# Shaping a nanobody against a Pseudomonas DUF4286 protein

The target is a DUF4286 family protein from Pseudomonas: MARSRYLVFSNPVPGREAEFDAWYDRRHLKDVLATPGFVAAQRFRSAAGEGPDGTRYLAMYEVVGRDPVAALKRLRAKVDSAALLISPALDLGSVSASLWLPASEP

The binder is a nanobody, which starts as: QVQLVESGGGLVQPRGSLRLSCAASGFTFSEYYMSWYRQAPGKEREMVSTILSDGRVANYSDSVKGRFTISRDNAKNTVYLHMNSLKPEDTAVYYCNANNWLSNPWGQGTQVTVSS

The two are predicted to dock like this:
Amino acid sequence: MARSRYLVFSNPVPGREAEFDAWYDRRHLKDVLATPGFVAAQRFRSAAGEGPDGTRYLAMYEVVGRDPVAALKRLRAKVDSAALLISPALDLGSVSASLWLPASEP
Amino acid sequence: QVQLVESGGGLVQPRGSLRLSCAASGFTFSEYYMSWYRQAPGKEREMVSTILSDGRVANYSDSVKGRFTISRDNAKNTVYLHMNSLKPEDTAVYYCNANNWLSNPWGQGTQVTVSS
């Protein structure tokens, strides 16, 4: 079954880029991947600052299962319980996230 | 419909105080991180402070730390910004923002003007 993609565009708080990268790489990806249904992650930088609203960073997650919306609900429950550590280096207002379902088979 | 409505802005003299409020509707407020941002004329929008869904403060920008306090009341679906020791540099439109990793609504802003 083709995998869904959860795309999260964001920026660091200006001047805290190293802290943002360290938190994302060492902690945040693993916390998201601990959520059932999330099976892979990769981070990207925009080649020319062309993400939504000028965002420069993308985290792409692969989501498996017949109900990827339910997987996102499980991730959101971690936010509600404060179980997901959020770095002060993340500019939360910059975050643009969306879920993409397979339109074709690979 | 998702709405964020800021209020409490106005004209204030230096060293004065103001409290901004942001009333939220159309979503489950307790599931969202809440933030204040501001934008002065000719400048980029900057983060002021963020408060987590459970009321723990995530950050204050260095320019406001020690002078501004963010708080939230989940029973009233409202986030506050208490601004003390105001300076002319604090003059800006202040925006309320919510984020739950899926949606990221913004308010329309409230003007704060600190006259010199």

The site combines helical residues of the target (Leu72, Arg76, Leu92, Gly93), strand residues such as its Tyr6, and a long, largely looped stretch from its Val79 to Val95. Numbering runs sequentially along each chain, without an antibody scheme, and residues not marked as the target's are the binder's.

Every structure here, and every verdict on a mutation, comes from computer prediction and not from measurement. Each round is compared with the parent sequence, the best design up to that point.

## CDR3 and the target's helices

Trp101 in CDR3 hydrogen-bonds through its backbone to target Tyr6 and lies against target Val8, His28, Ile86, Leu90, Leu92 and Val95. Does Trp101 to Phe undermine what the parent sequence does well? No, it is predicted to build on it, and the mutation is carried forward. Phe101 keeps the backbone bond and nestles among target Val79, Leu84, Ile86, Leu92 and Val95, while Tyr33 and Ser53 gain backbone contacts around target Ala82 and Leu84. The smaller ring probably fits this hydrophobic pocket more comfortably.

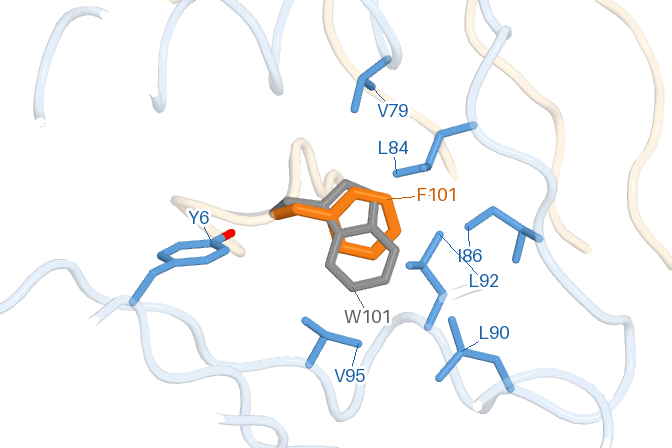
Trp101 to Phe near target Tyr6, Val79, Ile86 and Leu92, with the old side chain gray, the new one orange and target residues blue. Each close-up shows one of several predicted models, with close polar atoms joined by dashes; the text follows the consensus of the predictions, so the two can differ.

Next door, Asn100 only grazes target Arg76 and Val79. What happens to binding with Asn100 to Asp? It probably deteriorates, so Asn stays. Asp100 forms a salt bridge with target Arg76, as does Glu31, but Tyr33 and Ser53 lose hold of target Ala82. An exposed charge pair may gain too little over contact with water to offset such losses.

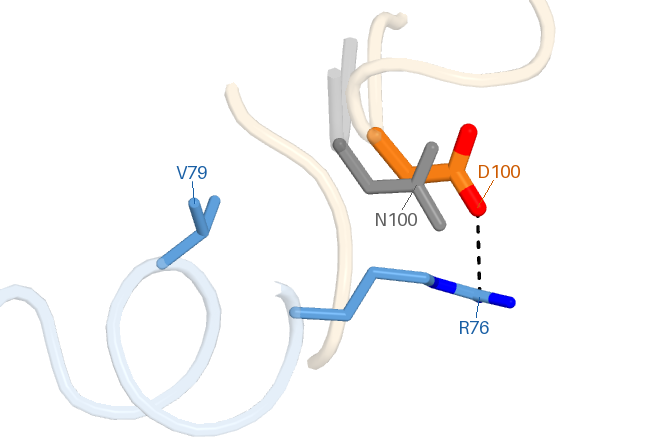
Asn100 to Asp beside target Arg76 and Val79.

Asn97, at the base of CDR3, scarcely reaches target Gly93. Does Asn97 to Leu strengthen or weaken the complex? The prediction is that it weakens it. Leucine does rest on that glycine, but the binder shifts, and although Thr50 and Asn100 gain contacts, Glu31 and Tyr33 give some up. The branched side chain may be levering CDR1 out of position.

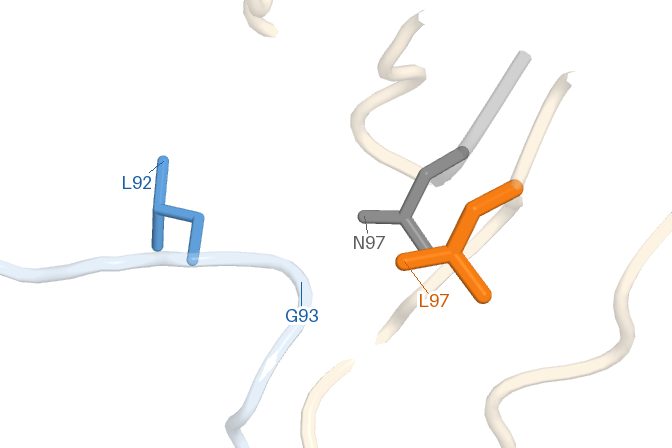
Asn97 to Leu beside target Leu92 and Gly93.

Asn104 hydrogen-bonds to the backbone of target Gly93 and Val95. Is Asn104 to Asp an improvement or a regression? A large predicted regression, with no reliable placement of the binder to inspect. An amide can donate hydrogen bonds to backbone carbonyls, whereas a carboxylate cannot and is repelled by them, which is a plausible cause.

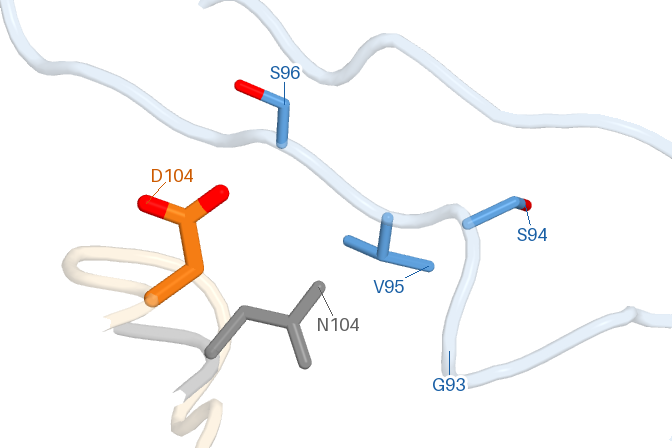
Asn104 to Asp at the target stretch from Gly93 to Ser96.

Asn99 bonds to the backbone of target Leu92 and Val95 and also leans on that leucine. What would you expect from Asn99 to Ile? Binding probably weakens greatly, and again the pose is too uncertain to read. Even among greasy neighbours, backbone groups need polar partners, and isoleucine offers none.

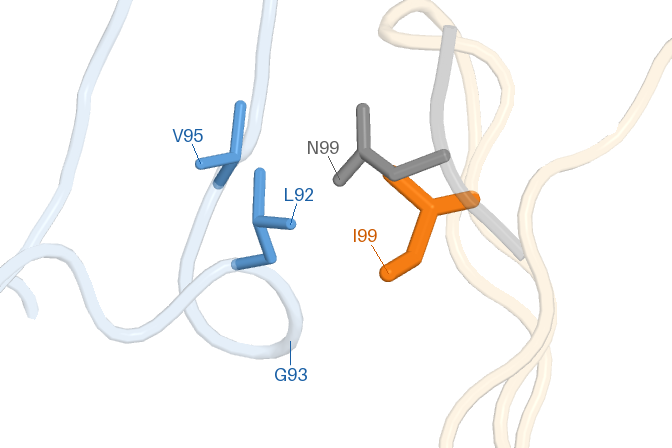
Asn99 to Ile near target Leu92, Gly93 and Val95.

## CDR2 and the loop around target Pro88

Ala58 in CDR2 makes only glancing contact with target Pro88. Does Ala58 to Leu undermine the parent sequence? No, it builds on it by a large predicted margin and joins the parent sequence. Leu58 covers target Ile86, Ser87 and Pro88. Met47 now reaches target Val13, Thr50 meets target Leu92 and Ser53 bonds to target Asp80, although Glu31 and Tyr33 shed some contacts. Leucine seems to bury a nonpolar patch that alanine is too short to reach.

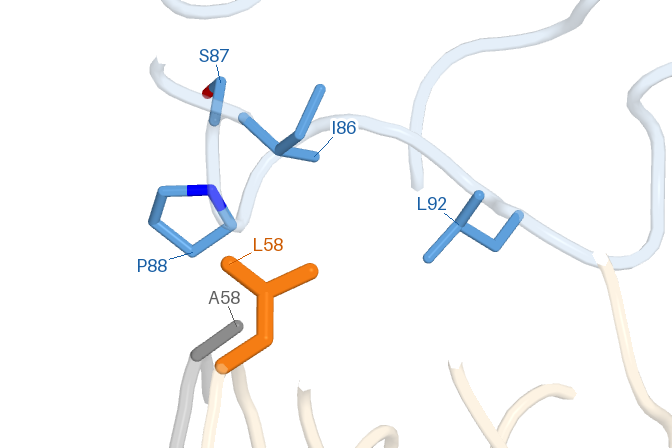
Ala58 to Leu at target Ile86, Ser87 and Pro88.

Leu52 has no lasting contact with the target. What happens to binding with Leu52 to Val? It probably deteriorates, and Leu stays. Valine makes no lasting contact either, yet Thr50 leaves target Leu92 and Phe101 leaves target Val95. The effect looks indirect, perhaps acting through the shape of CDR2.

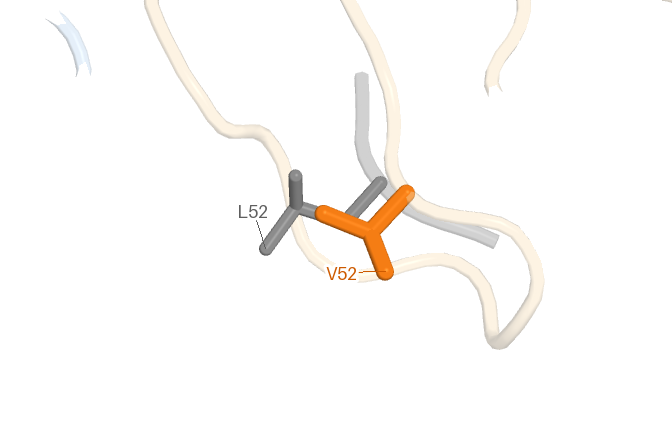
Leu52 to Val, with no target residue near enough to draw.

Now take Tyr33 to Phe, Thr50 to Gln, Leu58 to Lys and Leu102 to Phe together. Tyr33 in CDR1 bonds to the backbone of target Val79 and lies against target Val79, Ile86 and Leu92. Thr50 touches target Leu92, Leu58 covers its loop, and Leu102 meets target Leu72. Does the set strengthen or weaken the complex? It is predicted to weaken it greatly. Gln50 adds bonds to the backbone of target Leu90 and Leu92, and Phe102 spreads onto target Tyr6 and Arg76, but Phe33 loses the hydrogen bond and Lys58 loses the loop. This round alone cannot assign the blame.

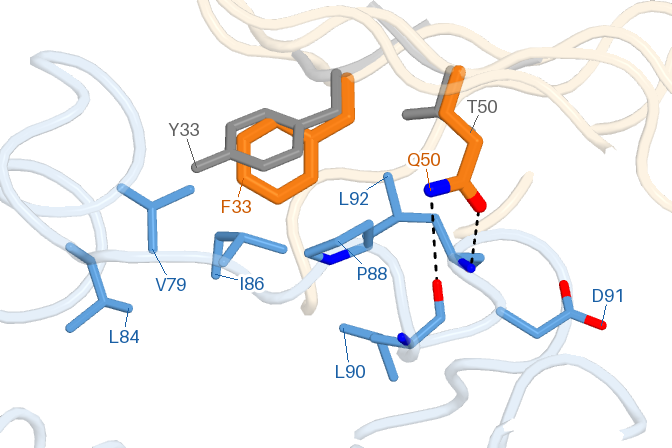
Tyr33 to Phe and Thr50 to Gln near target Val79, Ile86, Leu90 and Leu92.

Thr50 rests against target Leu92. Is Thr50 to Leu an improvement or a regression? A predicted regression. Leu50 touches the same residue while its neighbours rearrange: Glu31 and Tyr33 recover contacts, Met47 trades target Val13 for Asp91, Ser53 loses target Asp80 and Leu58 loses target Ser87. The extra bulk may disturb how CDR2 sits.

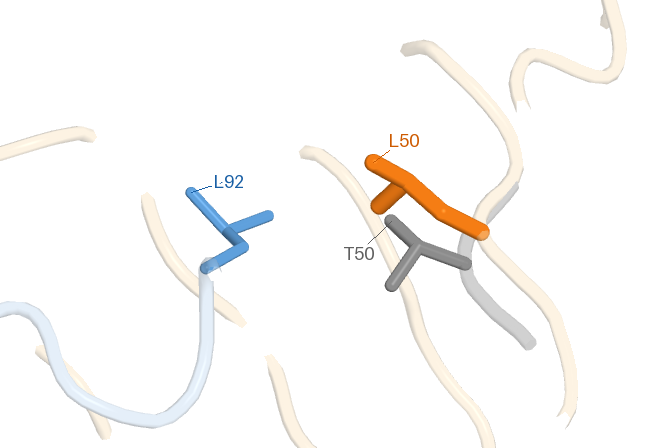
Thr50 to Leu against target Leu92.

## Polar contacts around the hydrophobic pocket

With Leu58 in place, Asn100 still only brushes target Arg76. What would you expect from Asn100 to Asp in this setting? Probably no real change in binding, and the parent sequence stands. Asp100 lies against the arginine, with both a salt bridge and a backbone hydrogen bond. Those contacts bring no net predicted gain, but the earlier penalty is gone, so a mutation's effect can depend on its background.

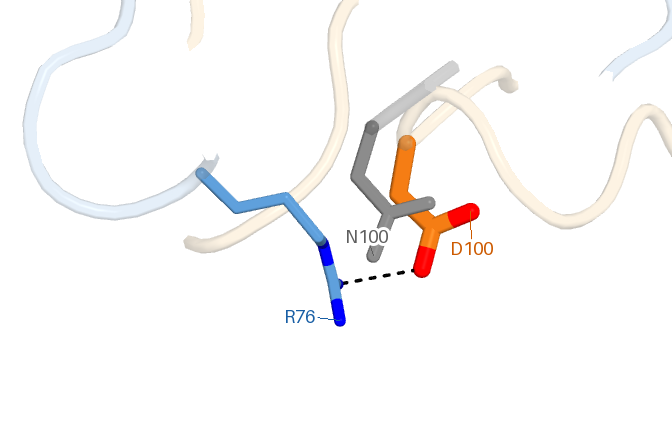
Asn100 to Asp beside target Arg76.

Tyr33 offers a hydrogen bond to the backbone of target Val79 and a ring to target Val79, Ile86 and Leu92. Does Tyr33 to Phe, by itself, undermine that? No, it is predicted to keep pace, and Tyr stays. Phe33 retains the packing and adds target Asp80, while Phe101 gains target Val79. The ring seems to matter more than the hydroxyl.

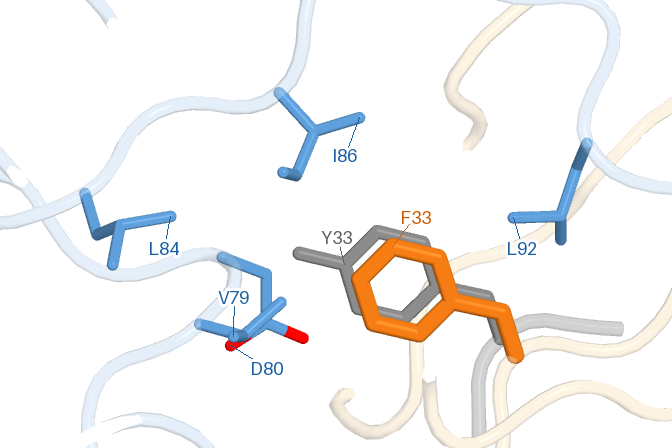
Tyr33 to Phe among target Val79, Asp80, Ile86 and Leu92.

Leu58 lies over target Ile86, Ser87 and Pro88. What happens to binding with Leu58 to Lys alone? It probably deteriorates sharply. Lysine finds no stable partner, and the contacts that Met47, Thr50 and Ser53 gained with Leu58 disappear. A charged tip apparently suits this patch poorly, and this mutation could by itself explain the setback of the earlier set containing it.

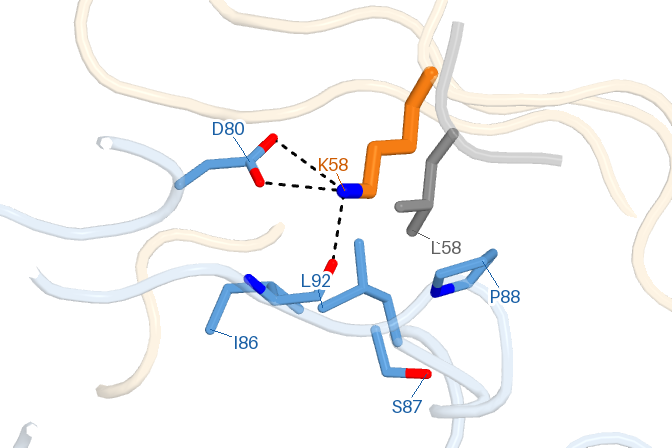
Leu58 to Lys near target Ile86, Ser87 and Pro88.

In the current parent sequence, Asn99 bonds to the backbone of target Leu92. Does Asn99 to Ile strengthen or weaken this complex? It is predicted to weaken it greatly once more. This time there is a pose to read: Ile99 contacts target Leu92 and Val95 without the hydrogen bond, and Phe101 trades target Leu90 for Val79. Hydrophobic contact seems a poor substitute for the amide.

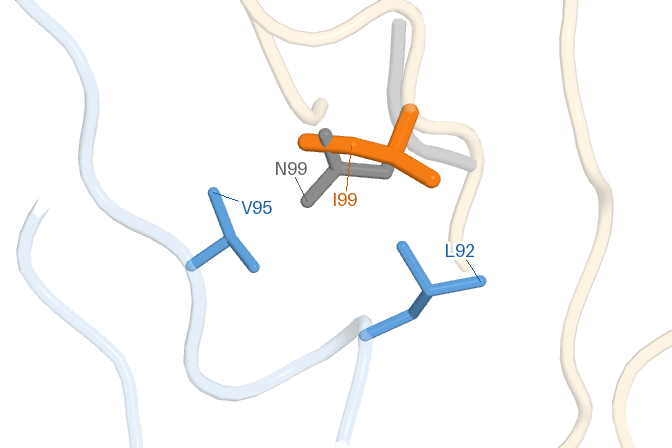
Asn99 to Ile against target Leu92 and Val95.

Consider Tyr33 to Phe, Leu52 to Val, Ser53 to Pro and Asn100 to Asp together. Tyr33 holds target Val79, Ile86 and Leu92, Leu52 has no regular partner, Ser53 bonds to target Asp80, and Asn100 skims target Arg76. Is this an improvement or a regression? A predicted improvement, and all four mutations enter the parent sequence. Pro53 gives up serine's bond, but Phe33 and Val52 now touch target Asp80 and Arg56 forms a salt bridge with it. Asp100 pairs with target Arg76, while Leu58 and Asn59 lose a little of the loop.

Singly, Phe33 and Asp100 are level on the same parent and Val52 is worse. Proline may reshape CDR2 in a way that suits them, but it is never tested alone, so the credit belongs to the combination.

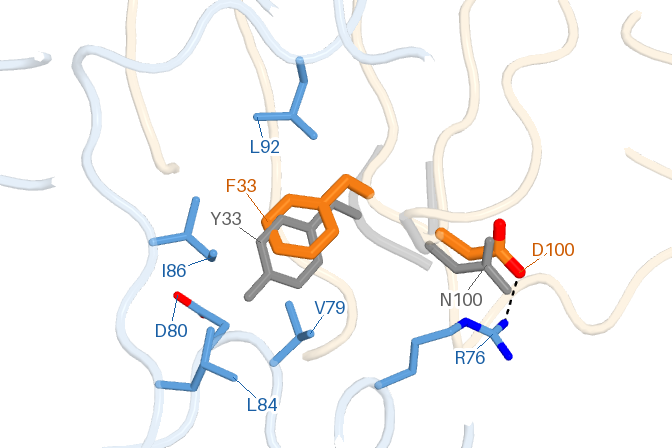
Tyr33 to Phe and Asn100 to Asp near target Arg76, Val79, Asp80 and Ile86.

## CDR3 and its neighbouring loops

Take Asn97 to Ile, Asn99 to Lys, Asp100 to Arg and Leu102 to Glu. Asn97 is barely in reach of target Leu92 and Gly93, Asn99 bonds to the backbone of target Leu92 and Val95, Asp100 pairs with target Arg76, and Leu102 lies on target Leu72 and Arg76. What would you expect of binding? It probably weakens greatly. Arg100 forms a salt bridge with target Asp80 and Glu102 with target Arg76, while Ile97 stays marginal. However, Lys99 loses the bond to target Leu92, and Phe33 comes away from target Val79, Asp80 and Ile86. The charge pairs seem not to repay those losses, though no single culprit is isolated.

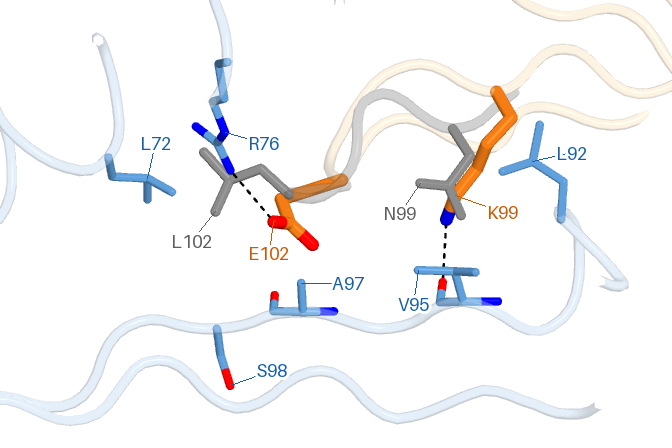
Asn99 to Lys and Leu102 to Glu near target Leu72, Arg76, Leu92 and Val95.

Phe101 sits among target Val79, Ile86, Leu90, Leu92 and Val95, its backbone bonded to target Tyr6. Does Phe101 to Leu undermine this arrangement? Yes, the prediction is that it does. Leu101 keeps the backbone bond but packs only against target Val79. Being hydrophobic appears insufficient without the ring's reach.

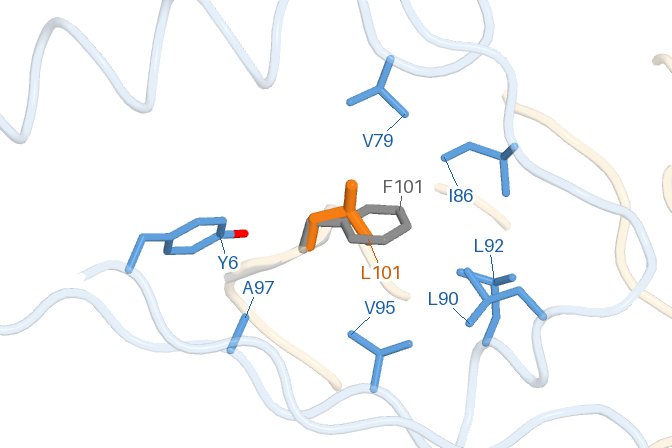
Phe101 to Leu among target Tyr6, Val79, Ile86, Leu92 and Val95.

Now combine Val52 to Leu, Pro53 to Ser, Phe101 to Gly and Ser103 to Thr. Val52 touches target Asp80 and Phe101 fills the pocket, while Pro53 and Ser103 have no persistent contacts. What happens to binding? It probably deteriorates sharply. Ser53 regains target Asp80, Leu52 and Thr103 find no partner, and Gly101 keeps only its bond to target Tyr6. Asn99 also loses target Val95. The emptied pocket is the likeliest cause, though the other mutations may contribute.

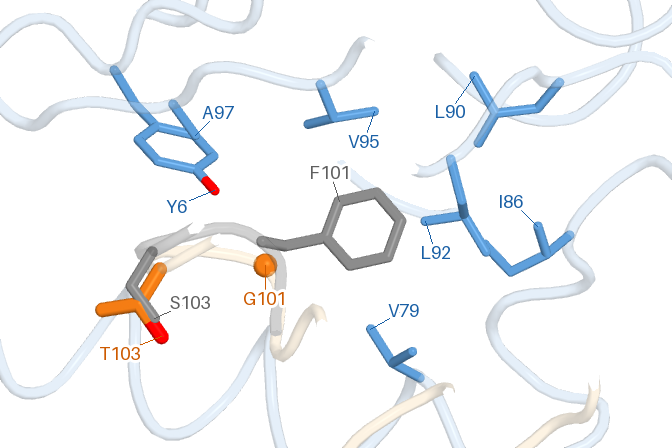
Phe101 to Gly and Ser103 to Thr near target Tyr6, Ile86, Leu92 and Val95.

With Phe101 spanning the pocket from target Val79 to Val95, does Phe101 to Val alone strengthen or weaken the complex? It is predicted to weaken it greatly. Val101 touches only target Val79 and loses even the bond to target Tyr6. Glu31 gains a salt bridge with target Arg76, but Asn99 lets go of target Val95. A short, branched side chain probably both underfills the pocket and unsettles the loop.

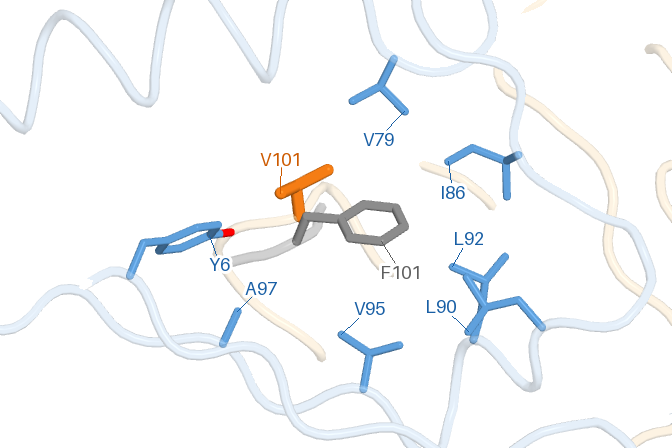
Phe101 to Val among target Tyr6, Val79, Ile86, Leu92 and Val95.

Consider Phe33 to Leu, Leu58 to Thr, Asn97 to Asp and Asp100 to Ser. Phe33 lies against target Val79, Asp80, Ile86 and Leu92, and Leu58 against target Ile86 and Pro88. Asn97 hovers by target Leu92 and Gly93, and Asp100 holds target Arg76. Is this variant an improvement or a regression? A large predicted regression, with no trustworthy pose. Shrinking hydrophobic side chains while removing a salt bridge may be too much, but the effects cannot be separated.

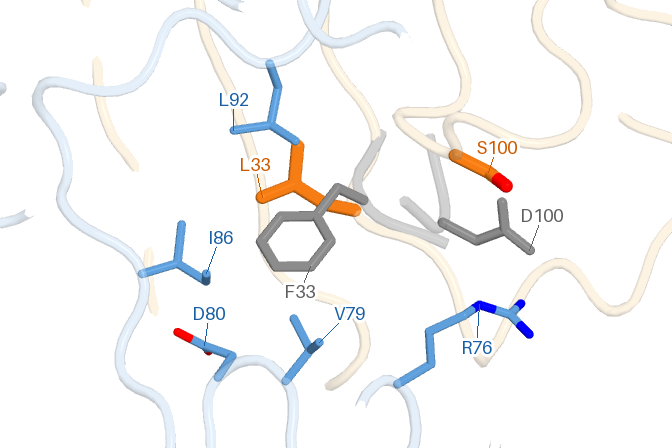
Phe33 to Leu and Asp100 to Ser, laid onto the parent's pose near target Arg76, Val79, Ile86 and Leu92.

## What the target wants

The best design carries Tyr33 to Phe, Leu52 to Val, Ser53 to Pro, Ala58 to Leu, Asn100 to Asp and Trp101 to Phe. Its interface is confidently modelled, and its predicted binding is far better than at the start.

Its sequence is: QVQLVESGGGLVQPRGSLRLSCAASGFTFSEYFMSWYRQAPGKEREMVSTIVPDGRVLNYSDSVKGRFTISRDNAKNTVYLHMNSLKPEDTAVYYCNANDFLSNPWGQGTQVTVSS

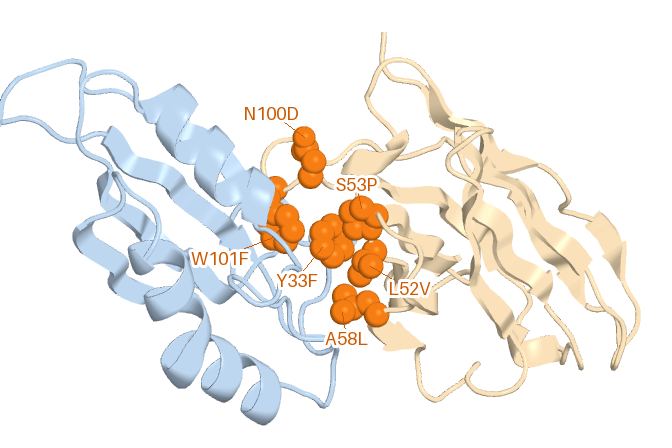
The final complex, with the target pale blue, the binder pale orange and side chains that differ from the start as orange spheres.

The predictions favor a hydrophobic centre. Position 101 does best with Phe in the pocket formed by target Val79, Ile86, Leu90, Leu92 and Val95, with Trp apparently too large and Leu or Val too small. Position 58 does best with Leu over target Ile86 and Pro88, and position 33 works with either Phe or Tyr.

Beside that centre, they favor Asn99 and Asn104, whose amides bond to the target backbone from Leu92 to Val95. Framework Tyr37 and Trp106 also meet target Gly93, though neither is varied. At the rim, Asp100 pairs with target Arg76 and Arg56 with target Asp80, but this arrangement earns its predicted advantage only as part of the combination with Phe33, Val52 and Pro53.

The predictions count against Lys at 58, Ile at 99, Asp at 104 and Leu at 50 or 97, and against giving up hydrophobic packing or backbone hydrogen bonds in exchange for extra salt bridges.